# Shaping a nanobody against SPRY domain-containing protein 7

A tyrosine on a beta strand marks this site on SPRY domain-containing protein 7, offering both a ring to lean against and a hydroxyl for hydrogen bonds. The structures and binding effects described here were all computed, and none was measured.

Target sequence: MGEKYGDRNDVVIVKSGKRICGTGSALSNAPIAQDKAYFEIKLQSTGVWGVGLATKLCDMSTVPLGNNKDSWVIRHDGVLYHNNEEKGKLPEVPQEGDILGLTYDHVELNFFLNGKPLNNPLMGIKGTVFPVFYGQ

Starting nanobody: QVQLVESGGGLVQAGGSLRLSCTASGRTSDIIIMAWFRQAPGKEREFLATVIFINDRTYYMDSVKGRFTISRDKGKNTVYLQMDSLKPEDTAVYYCTAKQGFLGSKLYWGQGTQVTVSS

This is the structural model for those sequences.
Amino acid sequence: MGEKYGDRNDVVIVKSGKRICGTGSALSNAPIAQDKAYFEIKLQSTGVWGVGLATKLCDMSTVPLGNNKDSWVIRHDGVLYHNNEEKGKLPEVPQEGDILGLTYDHVELNFFLNGKPLNNPLMGIKGTVFPVFYGQ
Amino acid sequence: QVQLVESGGGLVQAGGSLRLSCTASGRTSDIIIMAWFRQAPGKEREFLATVIFINDRTYYMDSVKGRFTISRDKGKNTVYLQMDSLKPEDTAVYYCTAKQGFLGSKLYWGQGTQVTVSS
């Protein structure tokens, strides 16, 4: 489930600190409608997971996400996916205990590990999108 | 498209304090974070601290947490690094960085400011 911090000045801020536990997938109940959004996930597991953005049309019953045209995710191995295609790889692989931060400004989905900018964005995201995550 | 100017470096004795400043100018409206890195002689550049502009969320590397504080003056596009309880191993060139999201994926870097901590 996604949560928001304030949205003043056309900025959408998604609440930080969400833990990834258990199995399944979840789509946030609030779209990213403002100019810029930030959200973060604290990684509690060394298992299989992914986090990113998806449209309402995304098939949430089939993981791993990033497997279809309606999802854009980073997966546990640091690889970026959309439409079942590898779109890039972070220079550092996220680890248990890390905080993975994401910003979206309707041009770039950017990634941060414990605040460190990784400078390897996902591009080409289209439509009304929602924060999404999955775990196994 | 963004210029960064650091100031506040210098020589200080171990246990002392310094406050670094970094002011951004140019096309600053799309900056999403500003951060501090440092590079000691013969070592690779290391990340220290960041502030996320969207919600003022801050992060610190463990080696400086509790001693260094990053803060921001929204009205001046300026971030600060307050450095307390300085140690000789903090001697390095300190760099300010900014990530601009809208127009590209580059980190912008300042010229750096030298901090020297003597024992």

Residues are numbered sequentially along each chain, without an antibody numbering scheme. Each variant was built on the running best, initially the starting nanobody.

## CDR2 and the target's tyrosine

The first edit was Ile54 to Leu in the binder's CDR2, where isoleucine nestled against the target's Val11, Lys36, Ala37, Tyr38 and Thr103. It was predicted to weaken binding greatly. Leucine kept target Ala37 and Tyr38 and reached Ile13 but lost the others, and binder Tyr59 lost its hydrogen bond to Tyr38. Moving the side chain's branch point probably spoiled the fit.

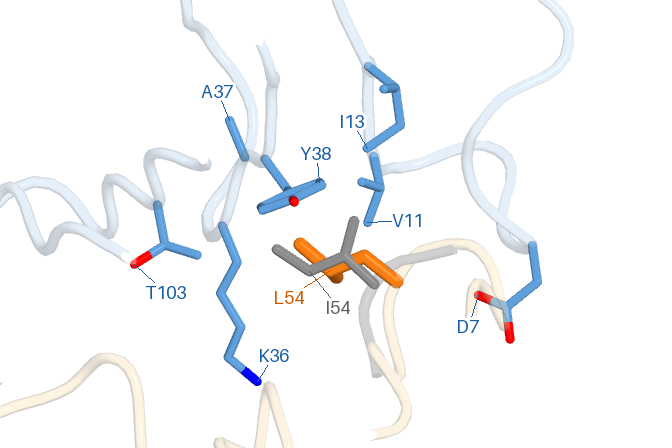
Binder Ile54 to Leu, with the old side chain gray, the new one orange, and target residues including Ala37 and Tyr38 blue. Only one of the repeated predictions is pictured each time, with dashes for its possible hydrogen bonds; only those that persist from model to model count as bonds in the text.

The next variant changed the same binder residue, Ile54, to Ala. Applied to the running best, this strongly disfavored predicted binding. No reliable pose emerged, but a lone methyl group was plausibly too small to cover the patch around target Tyr38.

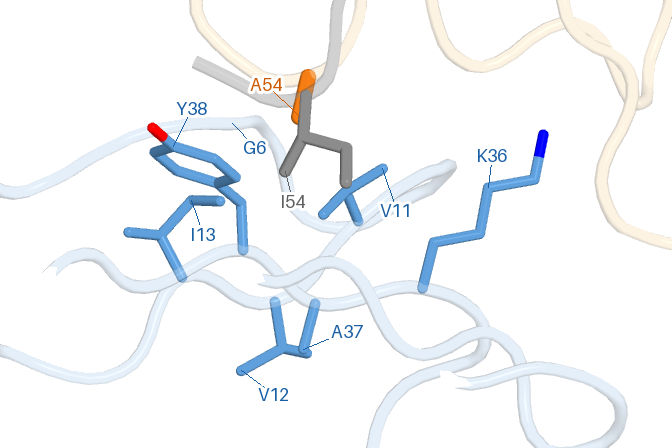
Binder Ile54 to Ala, near target Val11, Lys36, Ala37 and Tyr38.

Binder Ile54 to Tyr offered that patch an aromatic ring. The modelled complex was much looser than with the running best. Of isoleucine's partners, the ring retained only target Tyr38, suggesting that bulk could not substitute for shape.

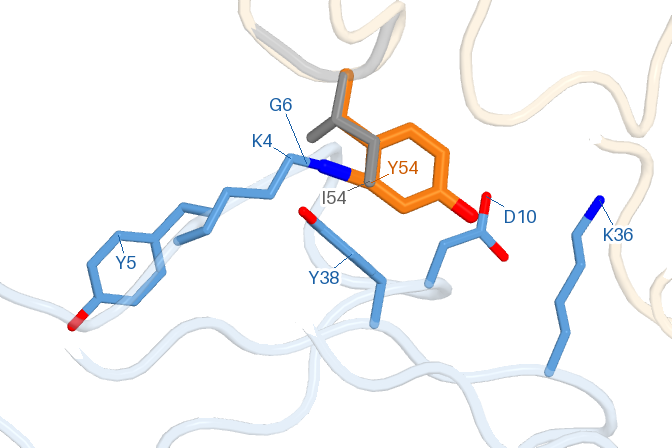
Binder Ile54 to Tyr near target Lys36 and Tyr38, with the old binder laid onto the new pose.

Nearby in CDR2, binder Ile52 also rested on target Tyr38. With Ile52 to Leu, the nanobody was predicted to bind far more loosely. Leucine still touched the tyrosine, but binder Ile54 lost target Lys36 and Thr103, so the edit may have displaced its neighbor.

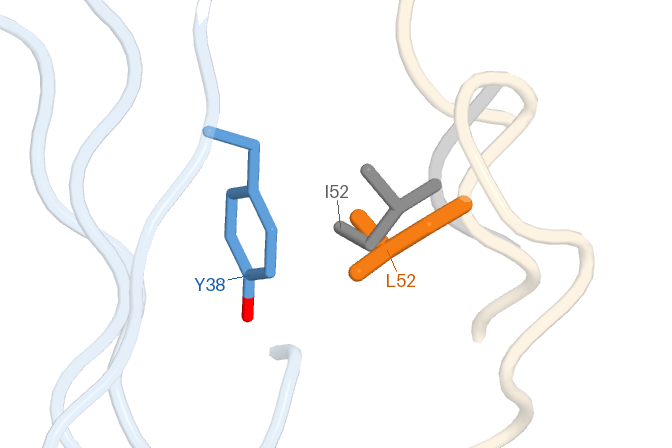
Binder Ile52 to Leu, beside target Tyr38.

## CDR1 and the base of CDR3

In CDR1, binder Ile31 only grazed target Lys36. After Ile31 to Lys, the binder ended up with much worse predicted binding. There was no dependable pose to inspect, so repulsion between the lysines remains a conjecture.

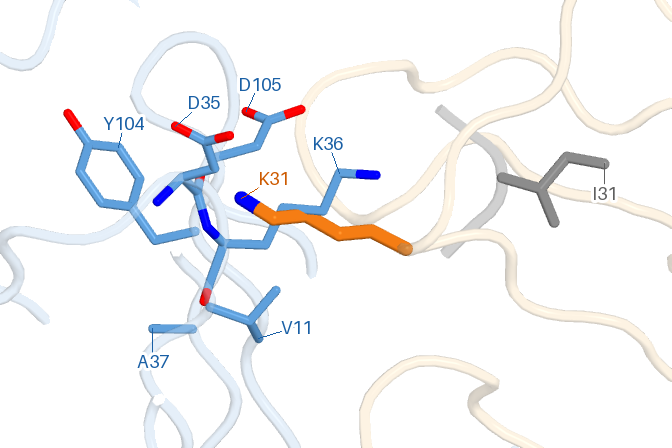
Binder Ile31 to Lys, laid onto the earlier design's pose near target Asp35, Lys36 and Asp105.

Leu107 to Ile altered the base of the binder's CDR3, where leucine lay against target Pro117. This edit sharply weakened computed binding. The variant could not be placed with confidence; branching closer to the backbone may have suited the proline's ring poorly.

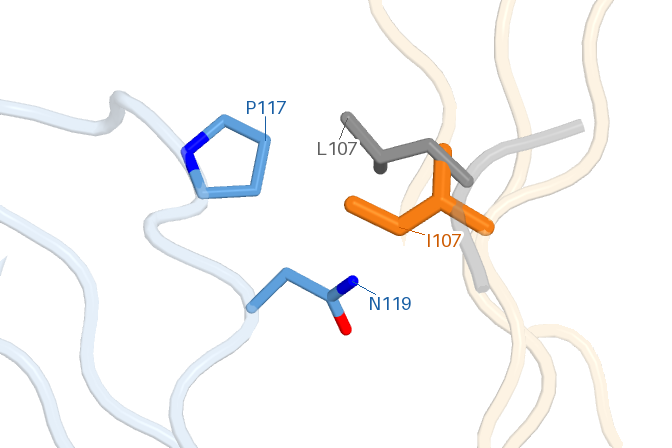
Binder Leu107 to Ile, near target Pro117 and Asn119.

Binder Ile31 to Pro revisited the CDR1 position at the fringe of target Lys36. Applied to the running best, it favored predicted binding and was carried forward. Proline itself hardly met the target, but a backbone hydrogen bond to Lys36 passed from binder Ser29 to Asp30. Because proline restricts the backbone, it may have helped by setting the loop's shape.

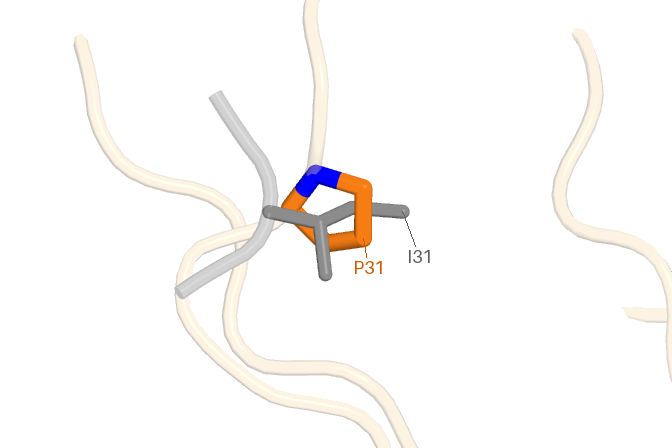
Binder Ile31 to Pro, with no target residue close enough to be drawn.

## CDR3 and the polar surface

Binder Lys99, in CDR3, hydrogen-bonded to target Asn110 and Asn119. The complex bearing Lys99 to Leu was predicted to be about as tight as with the running best, and the edit was not kept. Leucine lay against target Asn110 and Phe112, perhaps making up in packing what it lost in hydrogen bonds.

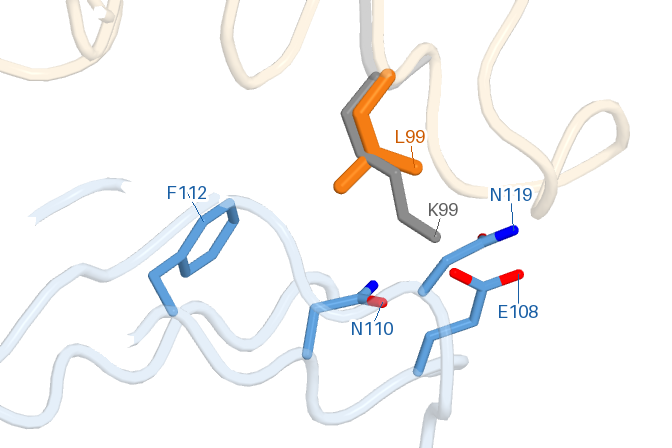
Binder Lys99 to Leu, near target Asn110, Phe112 and Asn119.

Binder Lys99 to Glu reversed the charge beside those same asparagines. This variant was computed to bind far worse. Glutamate kept a hydrogen bond to target Asn110 but none to Asn119. Since uncharged leucine had been tolerated, the likelier problem was placing an acid near target Glu108.

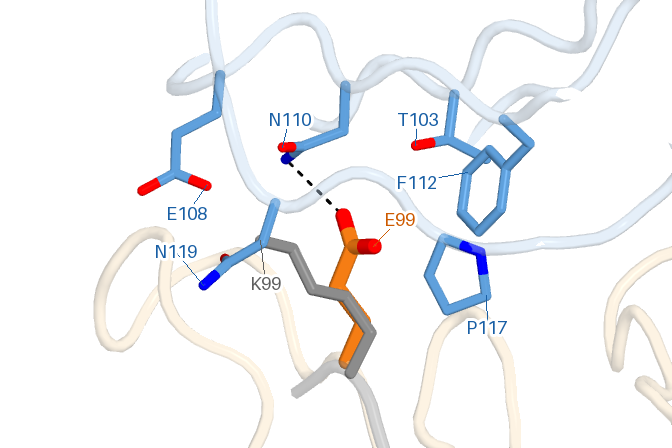
Binder Lys99 to Glu, near target Glu108, Asn110 and Asn119.

Phe102 to Gly removed a ring from the binder's CDR3, at a position that held target Asp105 through a backbone hydrogen bond. The edit strengthened predicted binding and joined Pro31 in the running best. Glycine preserved that bond and binder Leu103 gained contact with target Val107, although binder Ser105 lost its backbone bond to Glu108. A more flexible loop may have settled more comfortably on the surface.

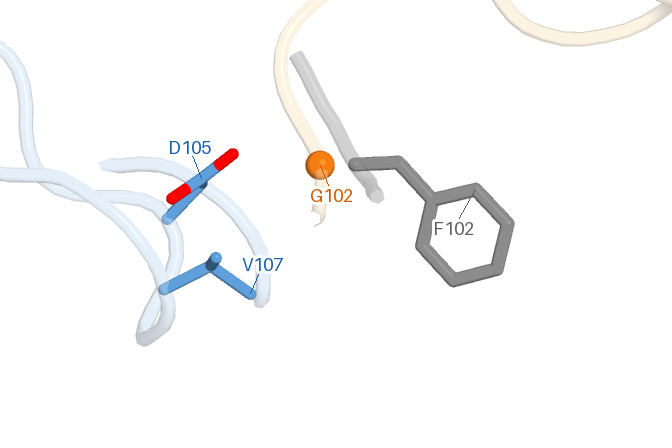
Binder Phe102 to Gly, beside target Asp105 and Val107.

## Across the binding loops

The next variant combined the binder edits Ile33 to Leu, Tyr59 to Phe and Lys106 to Arg. Ile33 in CDR1 had touched target Phe112 and Pro117, while Lys106 in CDR3 skimmed Asn119. Tyr59 in CDR2 had hydrogen-bonded to target Tyr38 and Glu40 and rested on Ile99, Asn114 and Gly115. Together the edits were roughly neutral for predicted binding and were not kept.

Leu33 and Phe59 preserved the packing, but the hydroxyl's bonds disappeared, Arg106 found no lasting partner, and binder Lys99 lost a salt bridge to target Glu108. Those polar contacts may have been dispensable, though opposing effects could have cancelled.

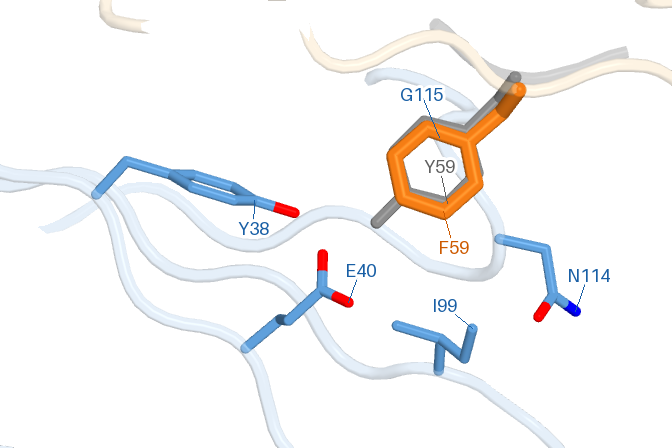
Binder Tyr59 to Phe, among target Tyr38, Glu40, Ile99, Asn114 and Gly115.

Binder Ile54 to Arg put a long, charged side chain where isoleucine met target Lys36, Ala37, Tyr38 and Thr103. The nanobody was expected to bind far more loosely, and no trustworthy pose was found. Nearby Lys36 might have repelled arginine, but poor shape better explains why every replacement tried here fared badly.

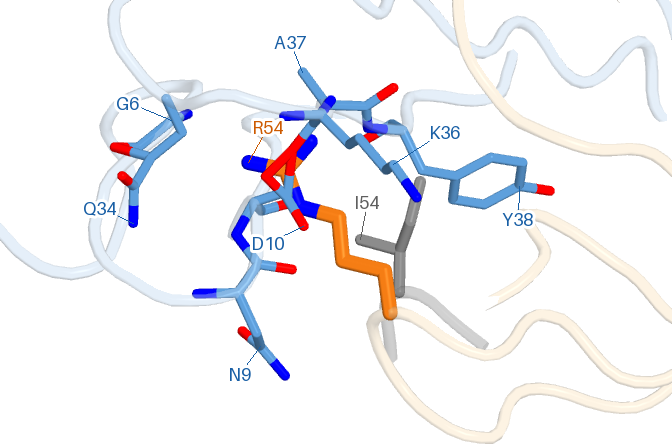
Binder Ile54 to Arg, laid onto the earlier design's pose near target Lys36, Ala37 and Tyr38.

Another variant joined binder Tyr59 to Phe with the CDR3 edits Gly101 to Arg and Leu103 to Gly. Tyr59 still bonded to target Tyr38 and Glu40, Gly101 brushed target Asp105, and Leu103 leaned on target Val107. The resulting complex was predicted to be tighter, and all three edits entered the running best.

Arg101 formed a salt bridge with target Asp35, lay against Lys36 and Asp105, and hydrogen-bonded to the Asp105 backbone. The backbones of binder Gly103 and Gly104 bonded to target Glu108, which lost its salt bridge with binder Lys99. Phe59 kept only the ring's packing. A better match between CDR3 and these acidic loops plausibly explains the gain, but no single edit can be credited.

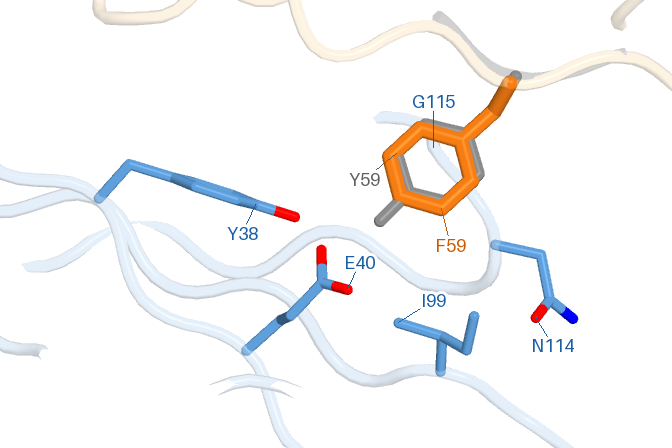
Binder Tyr59 to Phe, with target Tyr38, Glu40, Ile99, Asn114 and Gly115.

## The target's charged loops

Binder Arg101 to Lys changed the group that engaged target Asp35, Lys36 and Asp105. The modelled complex was about as tight as before, so arginine stayed. Lysine retained the salt bridge and packing without the bond to the Asp105 backbone, suggesting that this bond added little.

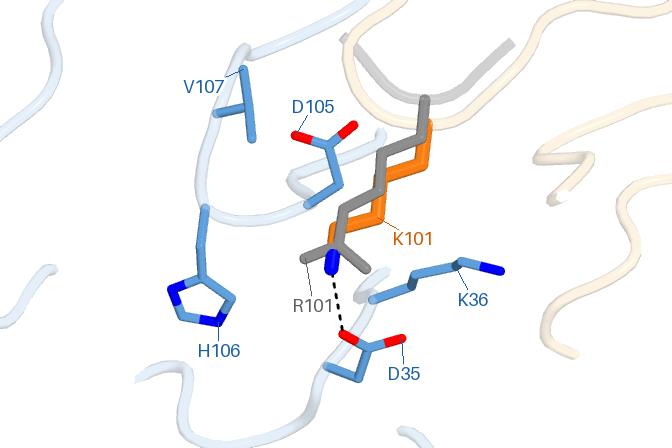
Binder Arg101 to Lys, near target Asp35, Lys36 and Asp105.

The binder edits Asp30 to Tyr, Arg101 to Ala and Gly102 to Val came together. Asp30 in CDR1 had formed a salt bridge with target Lys36, Arg101 another with target Asp35, and Gly102 a backbone bond to target Asp105. The binder ended up with worse predicted binding, and the running best stood.

Tyr30 and Ala101 merely touched target Lys36, and Val102 scarcely reached Asp105. Binder Gly103 also lost its bond to target Glu108, although binder Lys99 and Ser105 engaged that residue again. Lost charge pairs and a stiffer loop could each have contributed.

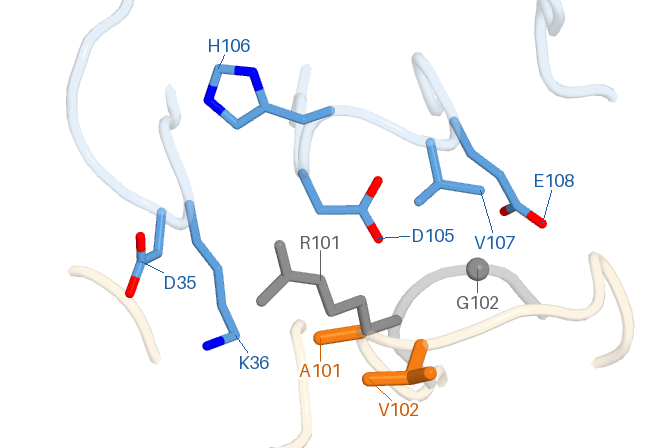
Binder Arg101 to Ala and Gly102 to Val, near target Asp35, Lys36, Asp105 and Glu108.

## The interface as a whole

The best design carried Ile31 to Pro, Tyr59 to Phe, Gly101 to Arg, Phe102 to Gly and Leu103 to Gly. It was predicted to bind far better than the starting nanobody, with a confidently modelled interface.

Final nanobody: QVQLVESGGGLVQAGGSLRLSCTASGRTSDPIIMAWFRQAPGKEREFLATVIFINDRTFYMDSVKGRFTISRDKGKNTVYLQMDSLKPEDTAVYYCTAKQRGGGSKLYWGQGTQVTVSS

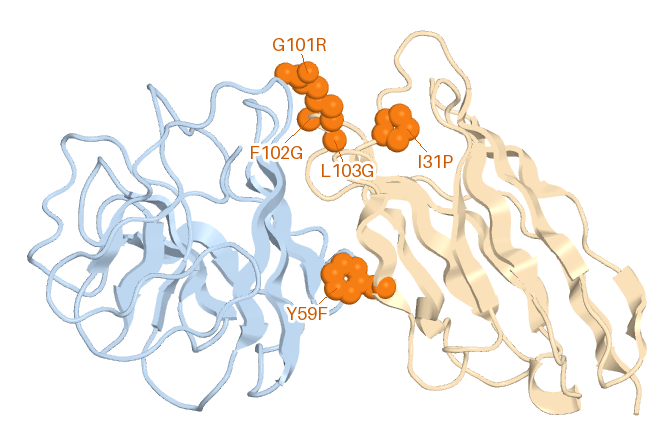
The final complex, with the target pale blue, the binder pale orange, and side chains that differ from the start shown as orange spheres.

The predictions favor precisely shaped hydrophobic side chains on the binder: isoleucine at 52 and 54 against target Tyr38, and leucine at 107 against target Pro117. Binder Ile33, Phe37 and Phe47 also surrounded that proline, while the ring at 59 covered target Ile99, Asn114 and Gly115 with or without a hydroxyl.

Toward the target's charged loops, they favor a binder with proline at 31, a long positive side chain at 101 facing target Asp35, and glycine at 102. Binder Gly103, bonding to target Glu108, and Asp30, paired with target Lys36, fit this picture, though neither was tested alone. They disfavor an acid at binder position 99, lysine at 31, smaller or bulkier residues at 54, and even swaps between leucine and isoleucine at 52, 54 and 107.